Changing an antibody against a Kribbella SseB-like protein

The target was a type III secretion system SseB-like protein from Kribbella, or possibly one domain of it. The binding site lay mostly on beta strands and neighboring loops, with a small contribution from a helix.

Target sequence: MSEYLVAPMEEPDWVVSAEELAAALRERWPLARVGLGAVEGSSMLLEALIPLQPAPRELGVALSGTGQAVTLEPADLEAAAEFAVWFAGTLLPGRGIHLIEPGSMRSVEIVAGVSADEVRAGLT

Starting antibody Fv: VH: QVQLQESGPGLVAPSQSLSITCTVSGFSLDYSWVNWVRQPPGKGLEWLGMIRSGGGTEYNSALKSRLSISKDNSKSQVFLKMNSLHTDDTARYYCARDTAVEGFYWGQGTTVTVSS VL: DIVLTQSPASLSASVGETVTITCRASGNVNDDLAWYQQKQGKSPQLLVYYADNLEDGVPSRFSGSGSGTQYSLKINSLQPDDFGSYYCQHFYDGYTFGGGTKLEIK

Predicted complex (target, then binder):
Amino acid sequence: MSEYLVAPMEEPDWVVSAEELAAALRERWPLARVGLGAVEGSSMLLEALIPLQPAPRELGVALSGTGQAVTLEPADLEAAAEFAVWFAGTLLPGRGIHLIEPGSMRSVEIVAGVSADEVRAGLT
Amino acid sequence: QVQLQESGPGLVAPSQSLSITCTVSGFSLDYSWVNWVRQPPGKGLEWLGMIRSGGGTEYNSALKSRLSISKDNSKSQVFLKMNSLHTDDTARYYCARDTAVEGFYWGQGTTVTVSS
Amino acid sequence: DIVLTQSPASLSASVGETVTITCRASGNVNDDLAWYQQKQGKSPQLLVYYADNLEDGVPSRFSGSGSGTQYSLKINSLQPDDFGSYYCQHFYDGYTFGGGTKLEIK
């Protein structure tokens, strides 16, 4: 069980809407449990628990208070890579973001058309 | 072994506040969501609210103005506070672990009686 | 807020009979619906999760079914241990419960 970060390496000019992310999460993972932050400026704008196959695998998702970073915890690398590719393609097309492994400081850029397998391999 | 144990005051006077502690073991509050549920004598289950792993909370809208849920991850404890008690708040109070793949795993519950 | 309407509120049945309890949601709960059994004086116990998955240790005479807004719990060949109260719960938006069904021995 690990932690991953999905974030830009340079200061972004964008903010991810928690409401848009919540709707997108539920469309992609219909059984996800999703909660929005109660107040503007809270430490987390959105939290989710996503059931994965095979049980009991799960992916925990938290959108930062700035709307500019996502923490994936708990996560395995396969789930983190799938999420990062989906997130970039769905919410931030054409924006520079990375999947980051904080413990090792390794990262992979999520470029247009990259597959989750390629992202996973870049951190293996 | 997942376990949740509620500890509360037993008897409380009307207009006072209720405080209940849920002590958990066998799982981490860093990654788990915890819910509070109550059941008045002879009646059904009523969801009160929850606290998520990152500290976000959600409450039953009918009770929101009187409820507060907090936690201390380092002590493996979740706290329920309810203000302005009246006799209708007499119930068995449960904490329960939420999981993405299964329903709730429940504590034993603690009975709170609101009486003069 | 999604409301769960559970039917019937109570029923009487004999050992060996088959019963069905229903839970209707006011909006789609996307199969994220659980069933619980509660014996008098005890905590609720999980029977079924995700509408039709049996929790480990639950007898196979219990089964869940349904989708969208309509869900059912079926108990085949009732045993003495099956009498008690049954609740459905959803986890989509808030975590509300159905009103309960009391299953009594006839």

All structures and binding effects described here were inferred by computation, and none was observed in an experiment. Antibody residues are labeled HC (heavy chain) or LC (light chain), and unlabeled residues belong to the target. Numbering runs sequentially along each chain. Each variant was built on, and compared with, the best design so far, called the parent.

The first change, LC N30R, replaced a CDR-L1 asparagine that hydrogen-bonded to the backbone of target Pro30. It was predicted to be tolerated, without benefit, so the parent stayed. The arginine lost that bond and only grazed Arg26, suggesting that the bond contributed little.

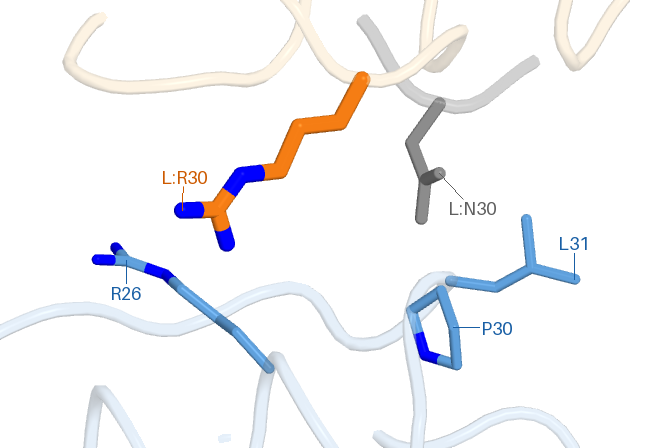
LC N30R is shown near target Arg26, Pro30 and Leu31, with the old side chain gray, the new one orange and the target residues blue. Here and below, any dashes link polar atoms that lie close in one sampled model; the discussion ignores those that don't recur across predictions.

LC Y92W enlarged a CDR-L3 tyrosine that rested against Arg26 in the target's helix. The variant ranked about level with the parent and was not kept. Tryptophan lay against the same arginine, so the larger ring apparently offered nothing extra.

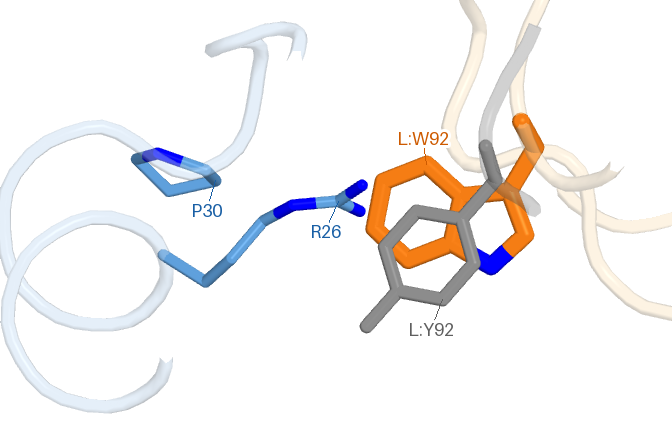
LC Y92W is shown with target Arg26 and Pro30.

HC G56W and HC D98Q came together. The glycine, in CDR-H2, lightly touched Glu47, while the aspartate, in CDR-H3, lay against Arg33 and formed a salt bridge with it. The pair was predicted to diminish binding greatly and was dropped. No reliable bound arrangement emerged. Tryptophan may have crowded the loop, or glutamine may have suited its surroundings poorly, but the effects could not be separated.

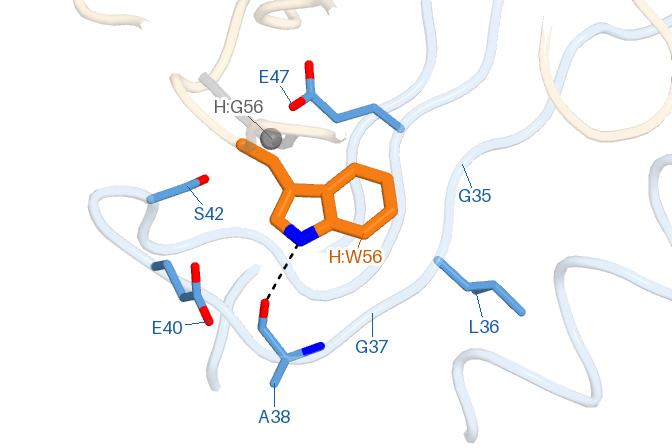
HC G56W is shown among target residues including Gly35, Ala38, Ser42 and Glu47.

HC R52L removed the charge from a CDR-H2 residue that leaned on Gly35 and Glu47. Predicted binding was essentially unchanged, and the parent was retained. Leucine kept both contacts. Elsewhere, HC Trp33 gained a hydrogen bond to Glu47 and the HC Gly54 backbone gained one to Ser43, while HC Val101 lost contact with Pro51. A positive charge thus seemed dispensable here, despite the nearby glutamate.

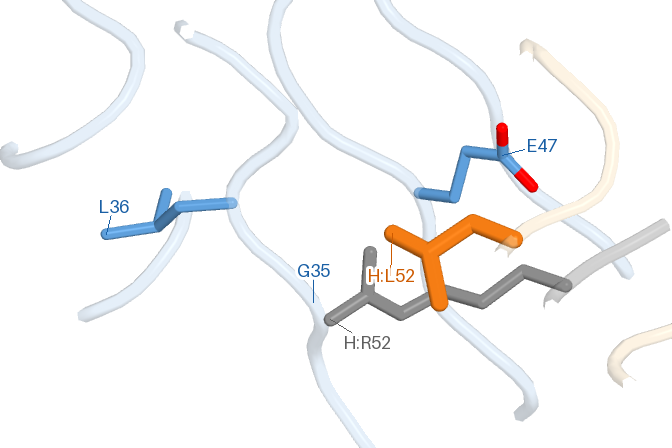
HC R52L is shown with target Gly35, Leu36 and Glu47.

HC D98F put an aromatic ring in place of the aspartate that paired with Arg33. The change was predicted to boost binding, and this variant became the parent. Phenylalanine packed against both Arg33 and Leu49. The HC Ala100 backbone gained hydrogen bonds to Arg33 and Glu58, and LC Tyr50 met Arg33, although HC Tyr31 lost its hydrogen bond to Glu73. Burying a charge means stripping away its water, so a nonpolar group beside Leu49 may have been worth more than the salt bridge.

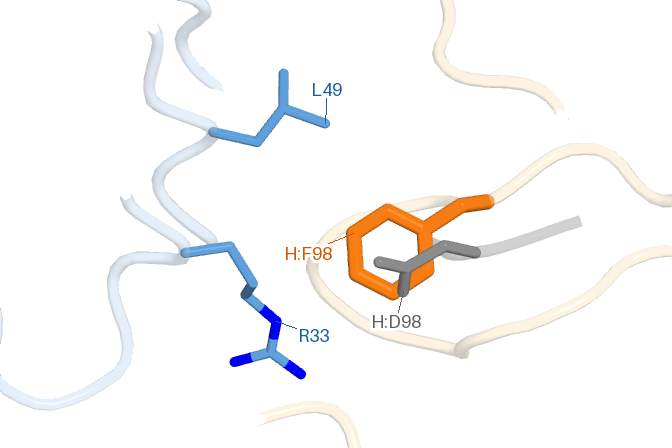
HC D98F is shown with target Arg33 and Leu49.

LC Y95F removed the hydroxyl from a CDR-L3 tyrosine that only brushed Arg33. The variant ranked worse and was set aside. Phenylalanine made the same faint contact, so the interface contacts did not explain the loss.

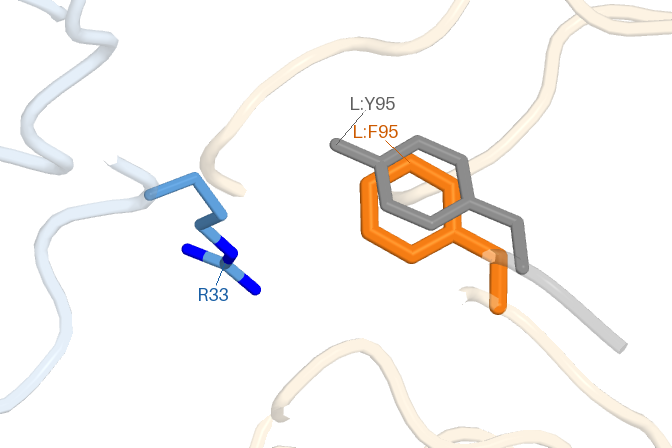
LC Y95F is shown beside target Arg33.

HC Y31I was combined with HC G54K. The CDR-H1 tyrosine rested on Glu73 and Pro74, and the CDR-H2 glycine made a backbone hydrogen bond to Glu47. Together the changes were expected to enhance affinity greatly, and both were carried forward. Isoleucine preserved the tyrosine's contacts. Lysine kept the backbone bond, lay against Met44 and Glu47, and formed a salt bridge with Glu73, while HC Val101 picked up Ala55. A long, positively charged side chain plausibly suited this acidic patch, but neither change was tested alone, so the credit belonged to the pair.

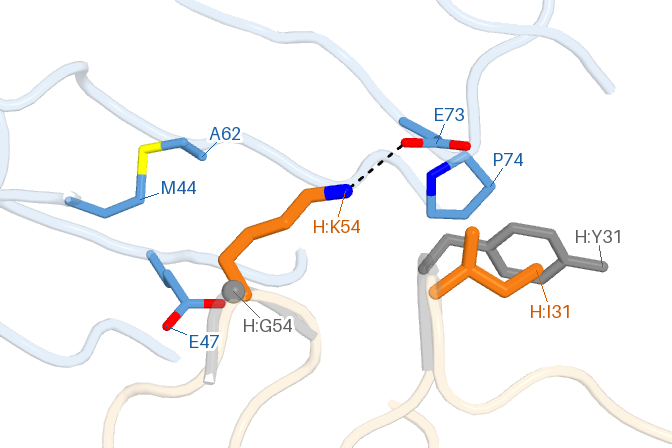
HC G54K and HC Y31I are shown with target Met44, Glu47, Ala62, Glu73 and Pro74.

HC R52Y placed a ring where arginine met Gly35 and Glu47. It was expected to hurt binding and was not adopted. Tyrosine touched the same residues, but the backbone bond from HC Gly56 to Glu47 disappeared, as did the contact between HC Val101 and Ala55. The broad, rigid ring may have disturbed the loop in a way that leucine had not.

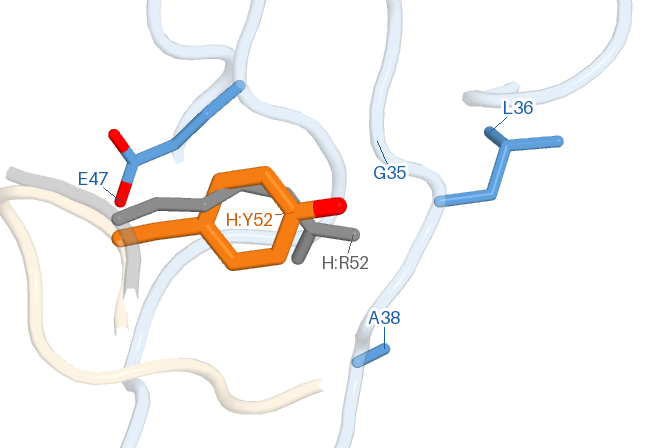
HC R52Y is shown with target Gly35, Leu36, Ala38 and Glu47.

HC R52N shortened that same arginine, and HC A100D accompanied it in CDR-H3. The alanine nestled against Leu49 and Pro51, with its backbone bonded to Arg33 and Glu58. This variant ranked far worse and was discarded. It could not be placed on the target with confidence. A carboxylate beside nonpolar residues and acidic Glu58 was a plausible cause, although the asparagine could also have been responsible.

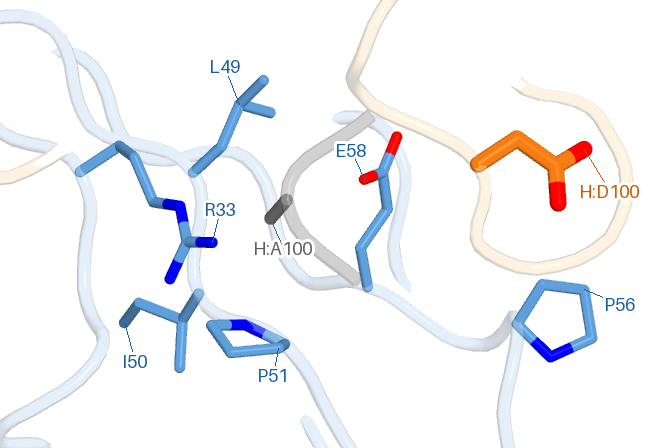
HC A100D is laid onto the parent's pose, near target Arg33, Leu49, Pro51 and Glu58.

HC F98V trimmed the phenylalanine that packed against Arg33 and Leu49. The change was predicted to be advantageous and gave the next parent. Valine scarcely reached either residue, but HC Ala100 now pressed against Ile50 and Glu58, and a backbone bond to Arg33 passed from HC Ala100 to HC Thr99. The HC Val101 contact with Ala55 and the LC Asn30 bond to Pro30 were lost. A smaller side chain, still nonpolar, may have let CDR-H3 settle more favorably.

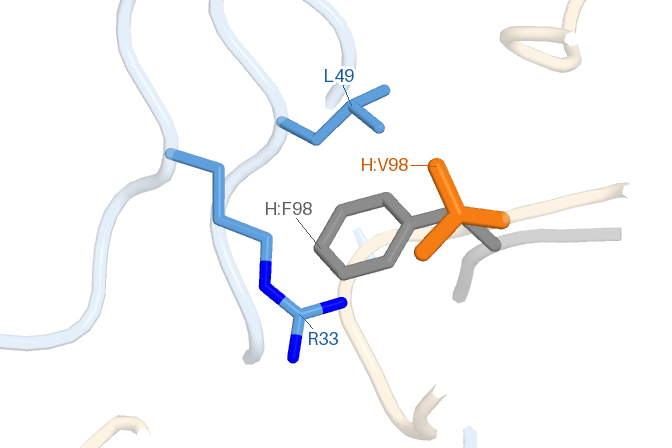
HC F98V is shown with target Arg33 and Leu49.

HC R52D reversed the charge of the arginine lying on Gly35 and Glu47. It was expected to reduce affinity sharply, so arginine stayed. The modelled complex had no dependable arrangement. Repulsion from Glu47 was a likely reason, since merely removing the charge with leucine had been tolerated.

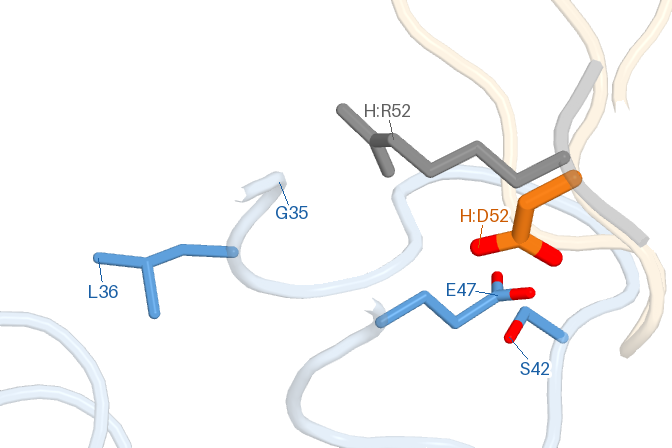
HC R52D is laid onto the parent's pose, with target Gly35, Leu36, Ser42 and Glu47.

LC Y95R brought a positive charge to the position where tyrosine skimmed Arg33. It was predicted to diminish binding and was rejected. The new arginine just reached Val34, HC Trp33 also gained contact with Val34, and LC Asn30 recovered its bond to Pro30. These gains did not account for the result. With phenylalanine also disfavored, tyrosine may have been supporting the antibody's own structure.

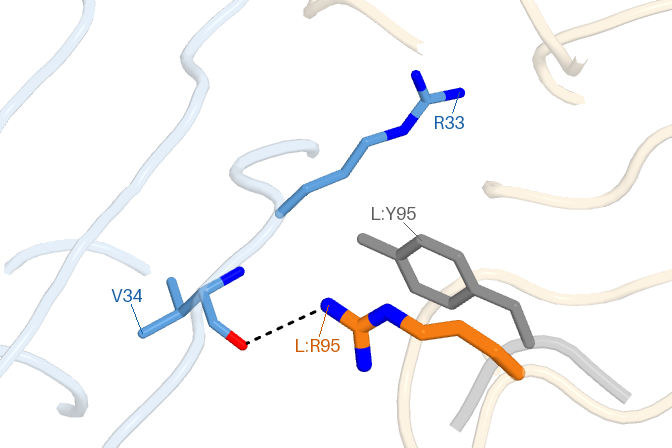
LC Y95R is shown with target Arg33 and Val34.

HC W33L shrank the CDR-H1 tryptophan that spanned target Arg33, Glu47, Ala48 and Leu49. The change was predicted to be severely damaging, and the parent stood. No trustworthy placement was found, probably because leucine could not cover the strand surface as the broad indole ring had.

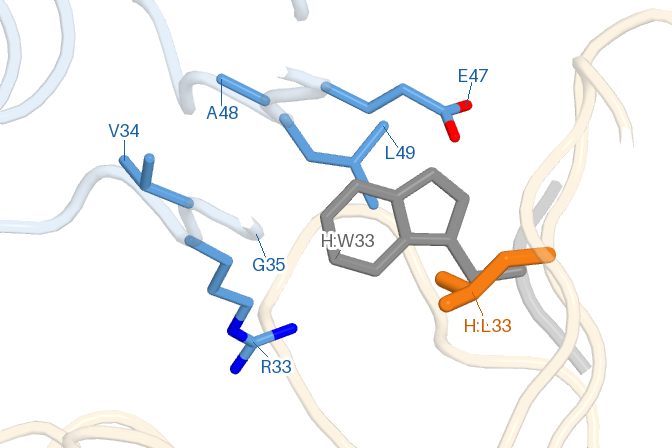
HC W33L is laid onto the parent's pose, facing target Arg33 to Gly35 and Glu47 to Leu49.

HC T99F enlarged a CDR-H3 threonine whose backbone bonded to Arg33. The variant ranked far worse and was not kept. That bond survived, but three neighbors lost contacts: HC Ala100 with Ile50, HC Val101 with Pro56, and LC Tyr50 with Arg33. The bulky ring probably displaced the surrounding loops.

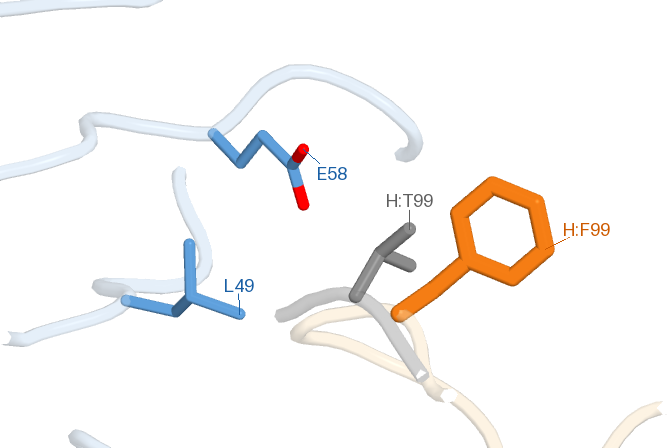
HC T99F is shown with target Leu49 and Glu58.

HC W33I put a beta-branched side chain in place of the tryptophan covering Arg33 and Glu47 to Leu49. It was expected to hurt binding badly and was dropped. The antibody adopted a different pose, with isoleucine against Thr66, which suggested that the tryptophan helped hold the original orientation.

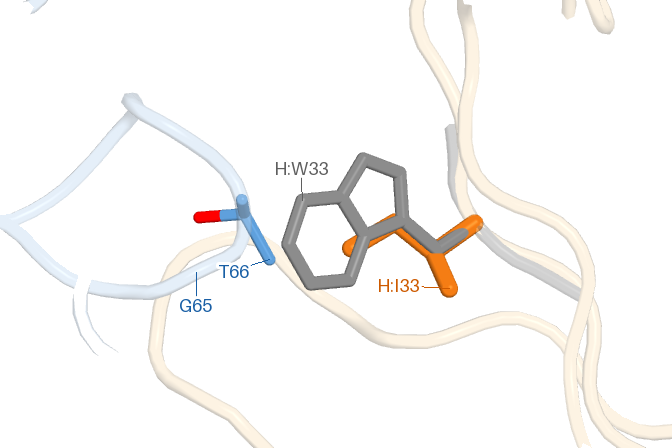
HC W33I is shown near target Gly65 and Thr66, with the parent laid onto the new pose.

HC W33R replaced that tryptophan again, this time alongside LC F91E in CDR-L3. Both original rings lay against target Arg33. The pair was expected to reduce affinity greatly and was not carried forward. No convincing complex emerged. Exchanging two rings for charges probably dismantled the packing around the target arginine, though the share due to each change was unknown.

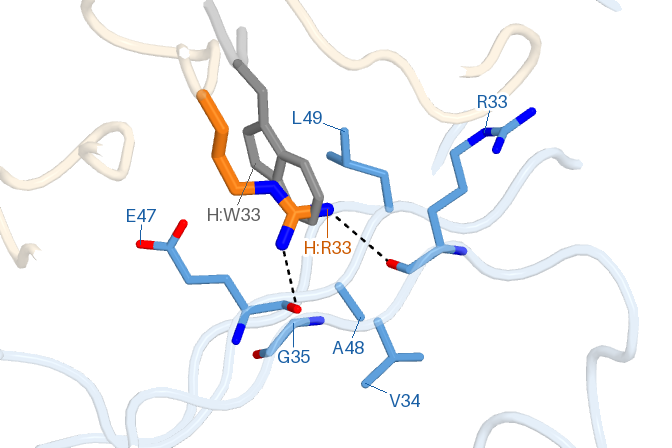
HC W33R is shown with target Arg33 to Gly35 and Glu47 to Leu49.

HC S53A removed the hydroxyl from a CDR-H2 serine that bonded to Glu47 through both backbone and side chain. It was predicted to be tolerated but no better, so serine remained. Alanine kept only the backbone bond, and LC Tyr50 lost contact with Arg33. The hydroxyl's bond apparently added little.

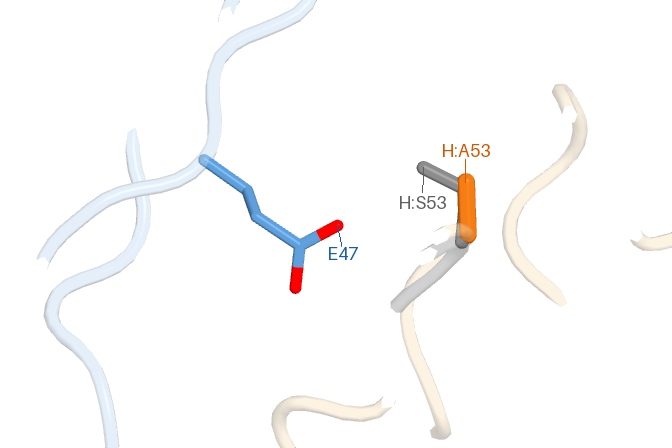
HC S53A is shown beside target Glu47.

The best design overall carried HC Y31I, HC G54K and HC D98V, with the light chain unchanged. It ranked far better than the starting antibody, and its interface was predicted with confidence.

Final sequence: VH: QVQLQESGPGLVAPSQSLSITCTVSGFSLDISWVNWVRQPPGKGLEWLGMIRSKGGTEYNSALKSRLSISKDNSKSQVFLKMNSLHTDDTARYYCARVTAVEGFYWGQGTTVTVSS VL: DIVLTQSPASLSASVGETVTITCRASGNVNDDLAWYQQKQGKSPQLLVYYADNLEDGVPSRFSGSGSGTQYSLKINSLQPDDFGSYYCQHFYDGYTFGGGTKLEIK

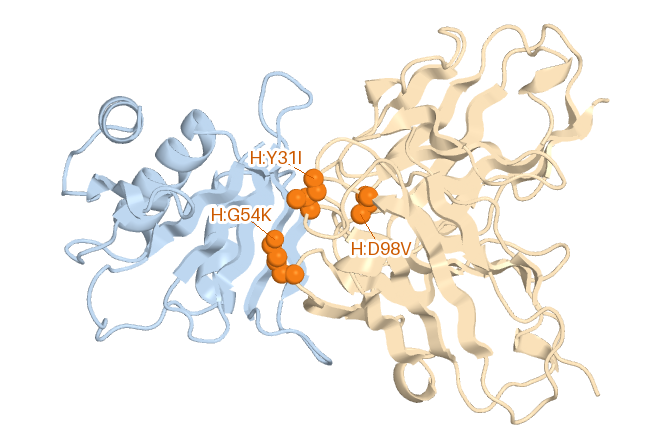
The whole final complex is shown with the target pale blue, the antibody pale orange and the side chains that differ from the start as orange spheres.

Taken together, the predictions favored a binder that surrounded target Arg33 and covered the adjacent strand surface. Tryptophan at HC 33 was the clearest requirement. LC Tyr50 and LC Phe91 added aromatic packing around Arg33, LC Asp32 supplied a salt bridge and HC Glu102 a backbone bond, although none of these four was changed alone. In CDR-H3, the favored pattern was a nonpolar residue at HC 98, with valine ahead of phenylalanine, followed by compact HC Thr99, HC Ala100 and HC Val101, the latter two lying against Pro51 and its neighbors.

At the acidic patch of Glu47 and Glu73, the predictions favored HC Ile31 together with HC Lys54, and a CDR-H2 backbone able to bond to Glu47. HC 52 accepted arginine or leucine, and LC 95 did best as tyrosine, while LC 30, LC 92 and HC 53 each tolerated the one alternative tried. The predictions argued against aspartate or tyrosine at HC 52, a bulky ring at HC 99 and smaller aliphatic residues at HC 33. They also suggested caution with tryptophan at HC 56 and acidic residues at HC 100 or LC 91, though that evidence came only from paired changes.